Changing a nanobody against a DUF3343 protein

The target is a DUF3343 domain-containing protein from Clostridia: MSIRYNLYITFPSIHDVLAMEKALKSVRDTSIRFEIVPTPQSLTKSCSSCIKTDEQNKGAILEIARKTHIPVTGVYLMEDKFS

The starting nanobody, numbered sequentially like the target: QVQLVESGGGLVQAGGSLRLSCAASGFTSSIRSMHWYRQAPGKEREWVAAILAGDGSTHYADSVKGRFTISRDNAKNTVYLQMNSLKPEDTAVYYCNVLGRRGGGIYPEYWGQGTQVTVSA

Structure prediction before any mutation:
Amino acid sequence: MSIRYNLYITFPSIHDVLAMEKALKSVRDTSIRFEIVPTPQSLTKSCSSCIKTDEQNKGAILEIARKTHIPVTGVYLMEDKFS
Amino acid sequence: QVQLVESGGGLVQAGGSLRLSCAASGFTSSIRSMHWYRQAPGKEREWVAAILAGDGSTHYADSVKGRFTISRDNAKNTVYLQMNSLKPEDTAVYYCNVLGRRGGGIYPEYWGQGTQVTVSA
Repeated sequence: MSIRYNLYITFPSIHDVLAMEKALKSVRDTSIRFEIVPTPQSLTKSCSSCIKTDEQNKGAILEIARKTHIPVTGVYLMEDKFS
Repeated sequence: QVQLVESGGGLVQAGGSLRLSCAASGFTSSIRSMHWYRQAPGKEREWVAAILAGDGSTHYADSVKGRFTISRDNAKNTVYLQMNSLKPEDTAVYYCNVLGRRGGGIYPEYWGQGTQVTVSA
């Protein structure tokens, strides 16, 4: 039984999530993989959607958010299981 | 009692070096990734460097690549930032940031209080 770790980035609204998606797709660095997913219930009360990505992408994604002025409400790493 | 304590800041002339430390305590289990951020007056906080728990890989913002080196001592739960070839634009409050386990498999962010780095021309 192995534990997978995924990074979840939360935003104030769906408009911010979609803006972040657009910004990430505009970056020439194709190594940033991400998904828009339902926000896990255990996280804070934020927009019902958030971005799920690899732990290594935290710095790069937050810099893109800063440069494009997209507000971020939270950053969480979570233990995810396959079951 | 989760606690992050930065140290090693100060005043240095351009071209000089400083080594920052961040000691983490009070976490009930291991810390995952450890990061440095910085915030200059009137600007937003920006990411500087990261070291990941898994493979120990290091990552840097473009503005500091080749000049800064992040490292960690897992036995001490301490992260370091070696800053070489400092420039006036590196002047900022430097913050330690960790993803630390809080229970339920959730690792929220924790922040230190910051340490001032001032680089004079």

All structures and binding outcomes here are computed, and none rests on an experiment.

Beginning with the starting nanobody as the working design, what happens when its Leu52 (CDR2) changes to Trp and Gly105 (CDR3) to His? Result: predicted affinity falls sharply, and no reliable pose emerges. Leu52 rests against target Gln56, and Gly105 makes a backbone hydrogen bond with target Glu79. Either larger side chain might crowd its site.

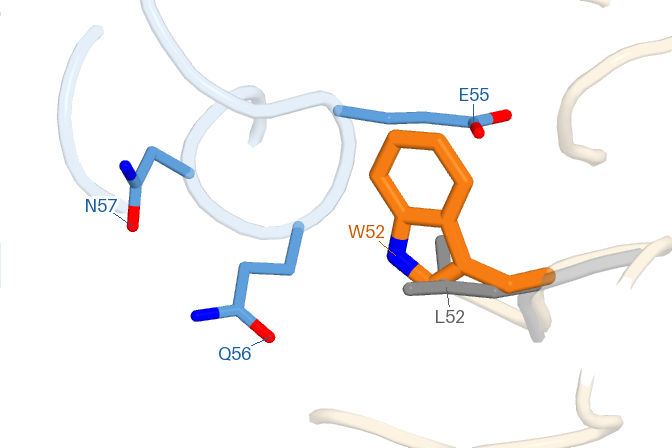
Leu52 to Trp near target Glu55, Gln56 and Asn57, overlaid on the earlier pose, with the old side chain gray, the new orange and target residues blue. The close-ups each come from a single predicted structure, whose polar contacts are dashed; the discussion ignores those that don't recur across predictions.

How does Arg101 to Leu, in CDR3, fare? Result: the variant ranks far worse. Arg101 forms a salt bridge with target Glu79, which uncharged leucine cannot replace. The variant's pose is uncertain, but the charge pairing probably matters.

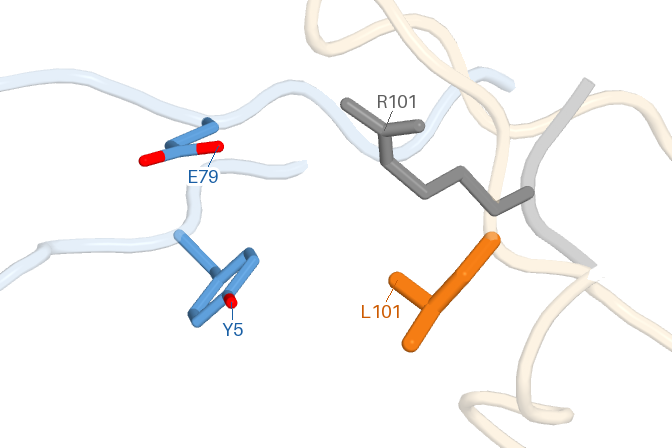
Arg101 to Leu beside target Tyr5 and Glu79.

What about His59 to Asn in CDR2 with Tyr107 to Phe in CDR3? Result: this pair is predicted to bind much worse, with no dependable placement. His59 only grazes target Gln56. Tyr107 lies against target Tyr5, Leu77 and Glu79, hydrogen bonding to Leu77's backbone and to Glu79. Phenylalanine lacks the hydroxyl that probably serves Glu79, though either change could be responsible.

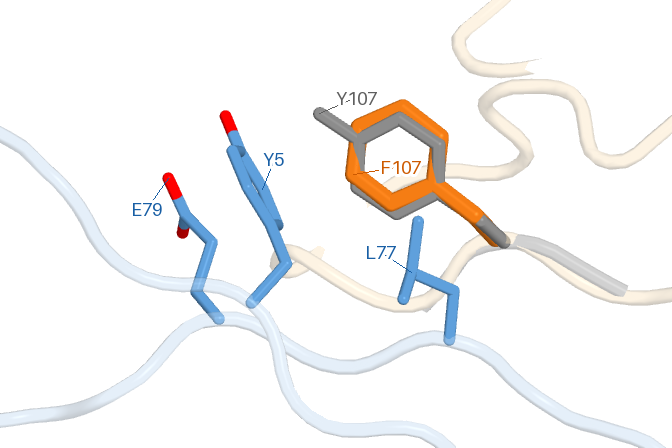
Tyr107 to Phe among target Tyr5, Leu77 and Glu79.

What does Gly105 to Pro do? Result: it scores far below the working design. The backbone bond to target Glu79 survives, and binder Ile106 gains packing against target Leu43 and Met78, but framework Trp47 loses its hydrogen bond and packing with target Glu63. Rigid proline may reshape the loop at the expense of that distant contact.

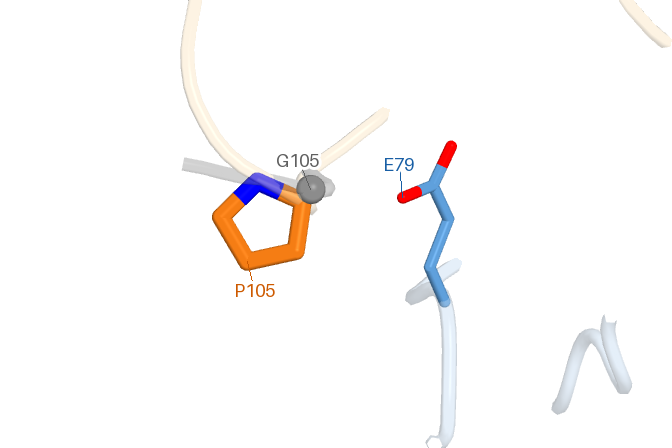
Gly105 to Pro beside target Glu79.

How does the model respond to Ala53 to Ser in CDR2? Result: predicted affinity drops steeply. Neither residue keeps steady contact with the target, so local contacts offer no explanation. Elsewhere, the nanobody's Trp47 loses its bond to target Glu63, and its Glu46 parts from target Glu63 and Arg66.

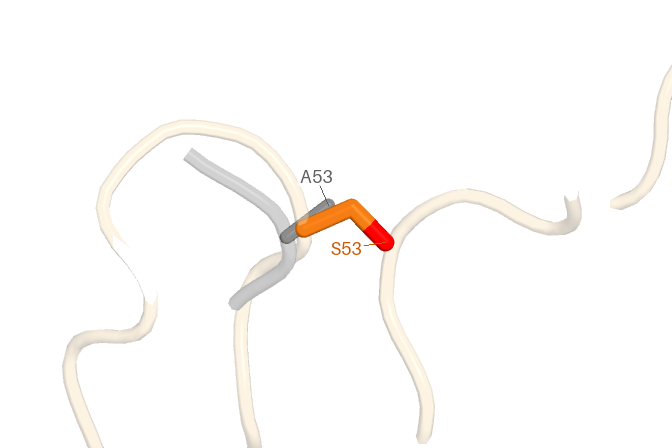
Ala53 to Ser, with no target residue close enough to draw.

What if Leu52 changes to Tyr and Tyr107 to Met? Result: the variant is much less likely to bind, by the model, and has no trustworthy pose. Tyrosine adds bulk beside target Gln56, while methionine removes the ring that lies against target Tyr5 and Leu77. Their effects cannot be separated.

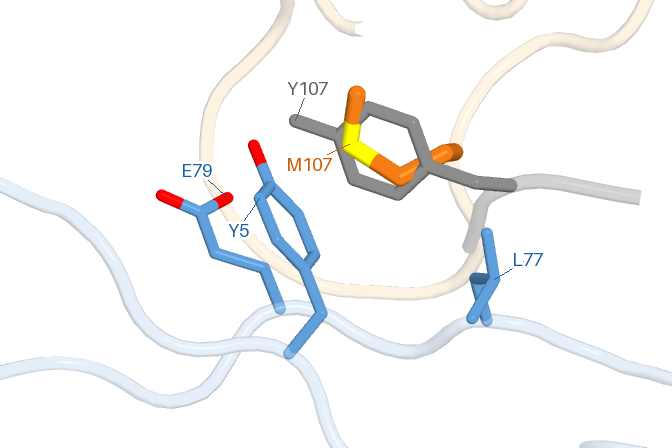
Tyr107 to Met among target Tyr5, Leu77 and Glu79.

How do Arg32 to Val in CDR1 and Glu109 to Arg in CDR3 fare together? Result: they rank far worse, leaving the pose unresolved. On the target, Arg32 pairs with Glu55 and leans on Tyr5 and Leu77, while Glu109 pairs with Lys58 and touches Val75. Neither salt bridge can remain, and Arg109 might repel Lys58.

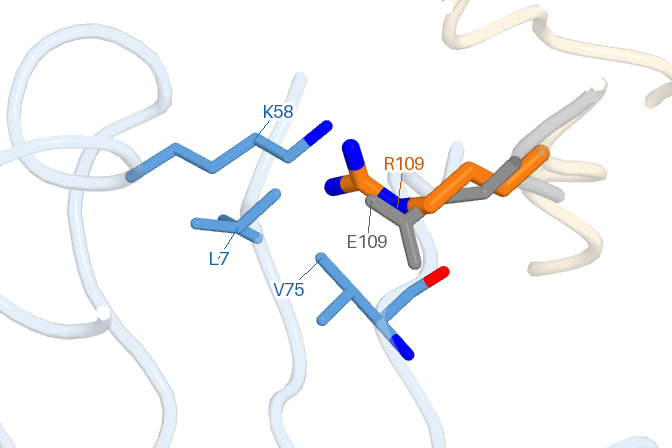
Glu109 to Arg near target Leu7, Lys58 and Val75, overlaid on the earlier pose.

What does Leu52 to Asn do alone? Result: predicted binding is far weaker, with no convincing pose. Asparagine is close to leucine in size but polar, which suggests that nonpolar packing against target Gln56 is useful.

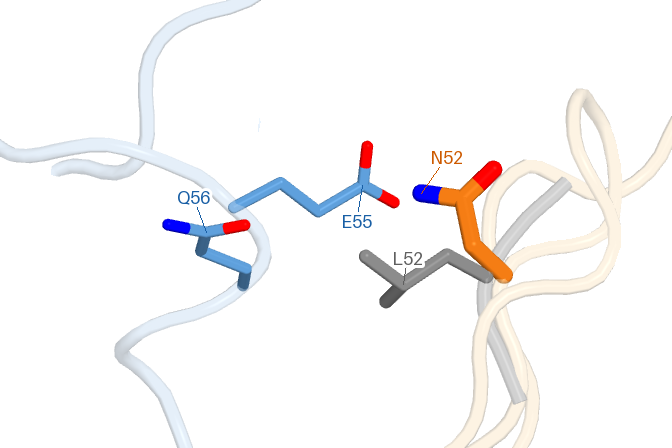
Leu52 to Asn near target Glu55 and Gln56, overlaid on the earlier pose.

What about Ser33 to Arg in CDR1 with Tyr107 to Met? Result: the pair scores well below the working design and cannot be placed reliably. Ser33 hydrogen bonds to target Glu55 through backbone and side chain. Arginine suits that charge but may be too long, and losing Tyr107's ring could equally explain the drop.

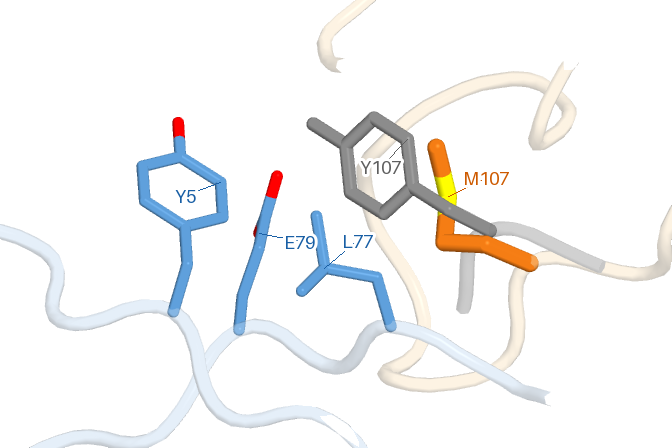
Tyr107 to Met near target Tyr5, Leu77 and Glu79, overlaid on the earlier pose.

How does Ile106 to Lys, in CDR3, compare? Result: predicted affinity plunges, and the pose becomes uncertain. Ile106 brushes target Ser42, Leu43, Tyr76, Leu77 and Met78, a mostly nonpolar patch that probably accommodates a charge poorly.

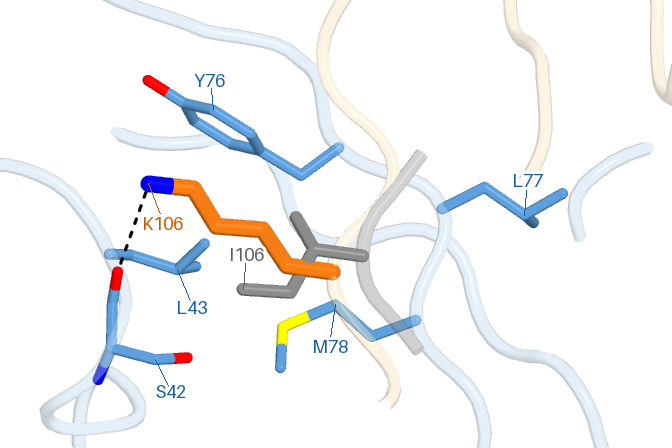
Ile106 to Lys among target Ser42, Leu43, Tyr76, Leu77 and Met78.

What happens with Ser33 to Asp? Result: it ranks far worse, without a settled pose. Aspartate replaces a hydroxyl that bonds to target Glu55 with a negative charge, likely turning attraction into repulsion.

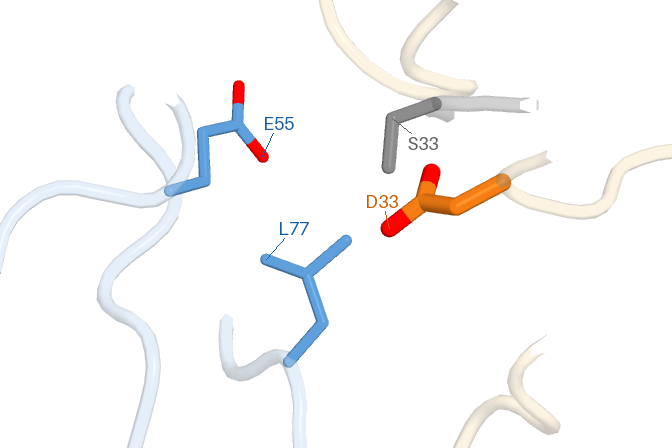
Ser33 to Asp beside target Glu55 and Leu77.

What does Asn97 to Asp, in CDR3, do? Result: the variant is predicted to bind much worse. A hydrogen bond to target Lys58 becomes a salt bridge, and binder Leu99 settles against target Leu77, but Trp47 again loses its hold on target Glu63. A new charge pair apparently need not improve the whole interface.

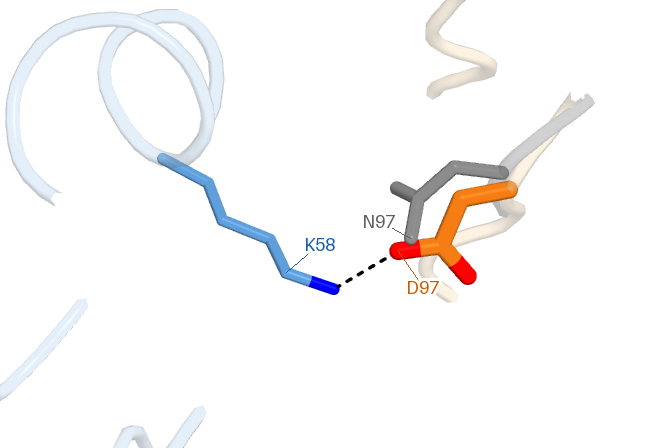
Asn97 to Asp beside target Lys58, with the old binder overlaid on the new pose.

What if Gly54 in CDR2 changes to Arg and Arg102 in CDR3 to Gly? Result: predicted affinity rises, and this becomes the working design. Gly54 had no steady contact, whereas Arg54 reaches an acidic patch on the target, forming a salt bridge with Asp54, resting against Glu55 and hydrogen bonding to Gln56. Position 102 makes no lasting contact either way, while binder Ile106 packs more closely against target Leu43, Tyr76 and Met78. Either change could contribute.

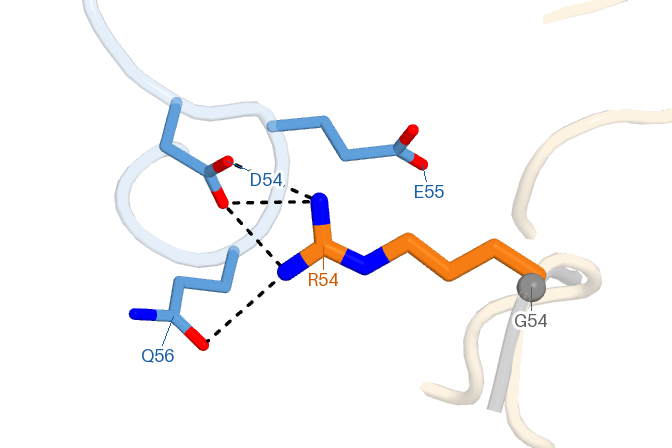
Gly54 to Arg beside target Asp54, Glu55 and Gln56.

How does Gly100 to Ala, in CDR3, fare? Result: it scores above the working design and is carried forward. Neither residue steadily touches the target. Alanine may help by limiting the loop's flexibility, but the contacts do not show this.

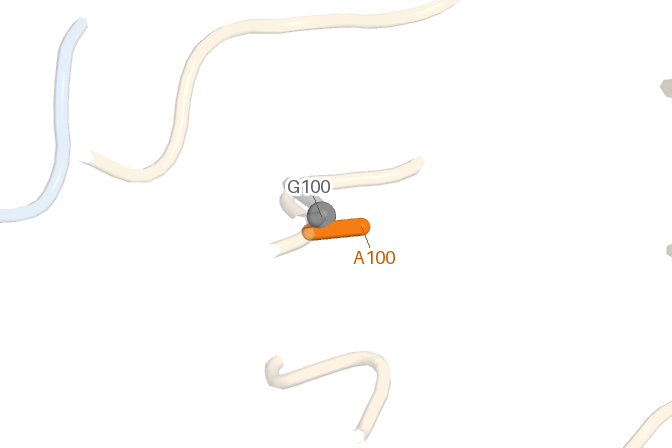
Gly100 to Ala, with no target residue close enough to draw.

What happens with Arg54 to Ser? Result: the variant ranks about the same, and Arg54 stays. In the working design, the arginine now forms salt bridges with target Asp54 and Glu55, while serine only skims Glu55. Those bridges therefore seem dispensable, which cautions against crediting them for the earlier gain.

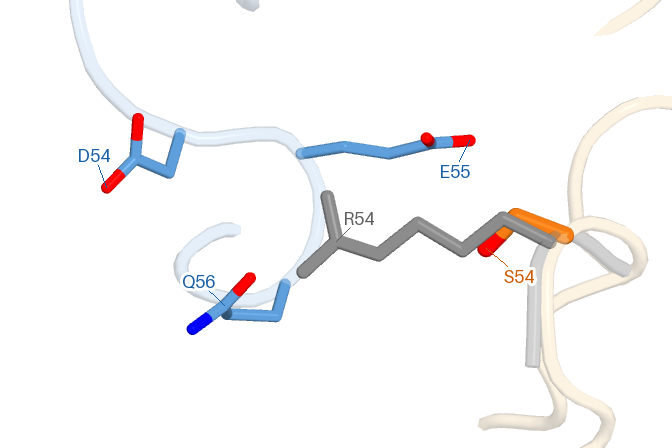
Arg54 to Ser beside target Asp54, Glu55 and Gln56.

What about Asn97 to Trp with Tyr107 to Ile? Result: by the model, binding is far less likely, and no clear pose forms. Tryptophan puts a bulky ring where asparagine bonds to target Lys58, and isoleucine lacks tyrosine's ring and hydroxyl beside target Tyr5, Leu77 and Glu79. Either might be disruptive.

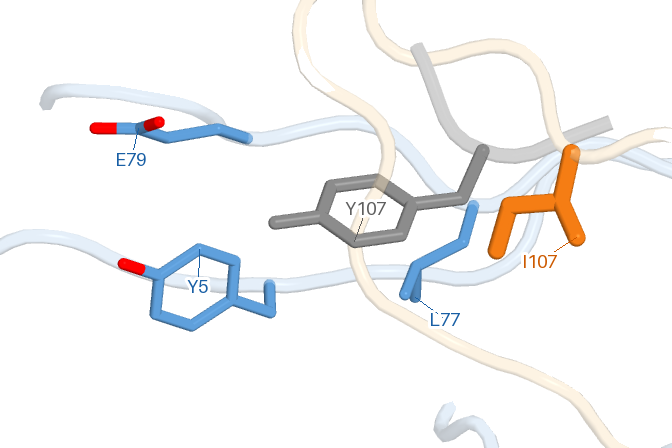
Tyr107 to Ile among target Tyr5, Leu77 and Glu79.

What does Leu99 to Val, in CDR3, do? Result: predicted affinity falls a long way. Leucine lightly touches target Leu7, Lys58, Val75 and Leu77. Valine presses against Leu77, but the nanobody shifts: its Glu44 leaves target Arg66, Trp47 loses its bond to target Glu63, and Ile106 leaves target Leu43. Leucine's extra length may help seat the binder.

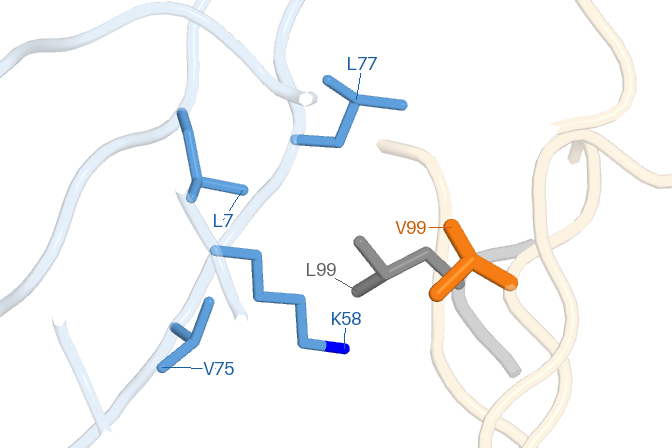
Leu99 to Val among target Leu7, Lys58, Val75 and Leu77.

How do Arg54 to Tyr and Tyr107 to Ile compare? Result: the pair ranks far worse and lacks a reliable pose. Tyr54 cannot keep the salt bridges to target Asp54 and Glu55, but serine did without them. Suspicion falls on losing Tyr107's contacts, although Tyr54's bulk remains a possible cause.

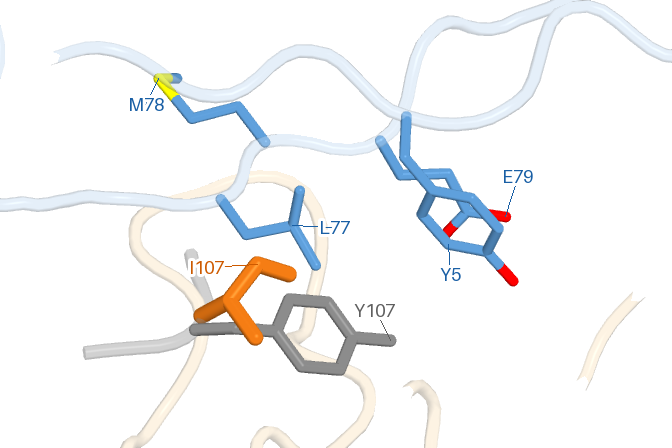
Tyr107 to Ile among target Tyr5, Leu77, Met78 and Glu79.

The best design carries Gly54 to Arg, Gly100 to Ala and Arg102 to Gly, and ranks far better than the start, with a confidently predicted interface: QVQLVESGGGLVQAGGSLRLSCAASGFTSSIRSMHWYRQAPGKEREWVAAILARDGSTHYADSVKGRFTISRDNAKNTVYLQMNSLKPEDTAVYYCNVLARGGGGIYPEYWGQGTQVTVSA

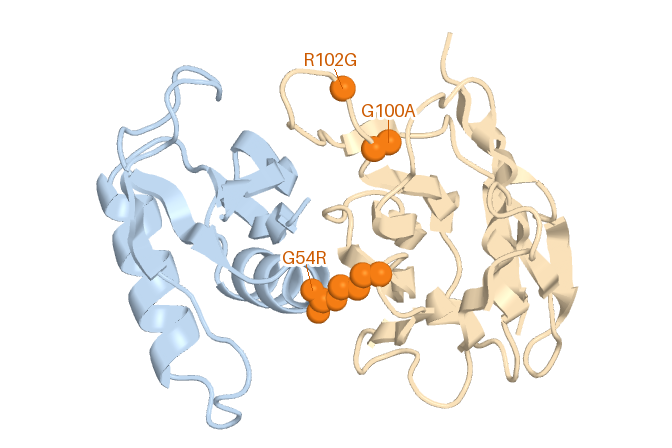
The final complex, with the target pale blue, the binder pale orange and side chains that differ from the start as orange spheres.

Along the target's strands, the predictions favor a CDR3 with positive Arg101 facing Glu79, glycine at 105, nonpolar Ile106 against Leu43 and Tyr76, and full-length Leu99 nearby. Aromatic Tyr107 spans target Tyr5, Leu77 and Glu79; every variant replacing it ranks far worse, though none changes it alone.

Along the target's helix, they favor nonpolar Leu52 against Gln56 and neutral Asn97 at Lys58. The binder's Arg32 and Glu109 supply opposite charges for target Glu55 and Lys58, though they are only tested together. Framework Tyr37, Trp47, Glu44 and Glu46 cover target Leu62, Glu63 and Arg66.

The predicted gains come from positions that initially make no steady contact, with Ala100 helping on its own and position 54 accepting arginine or serine. The model disfavors negative charge at binder position 33, lysine at 106, serine at 53, and changes that gain a local contact while loosening Trp47 from target Glu63.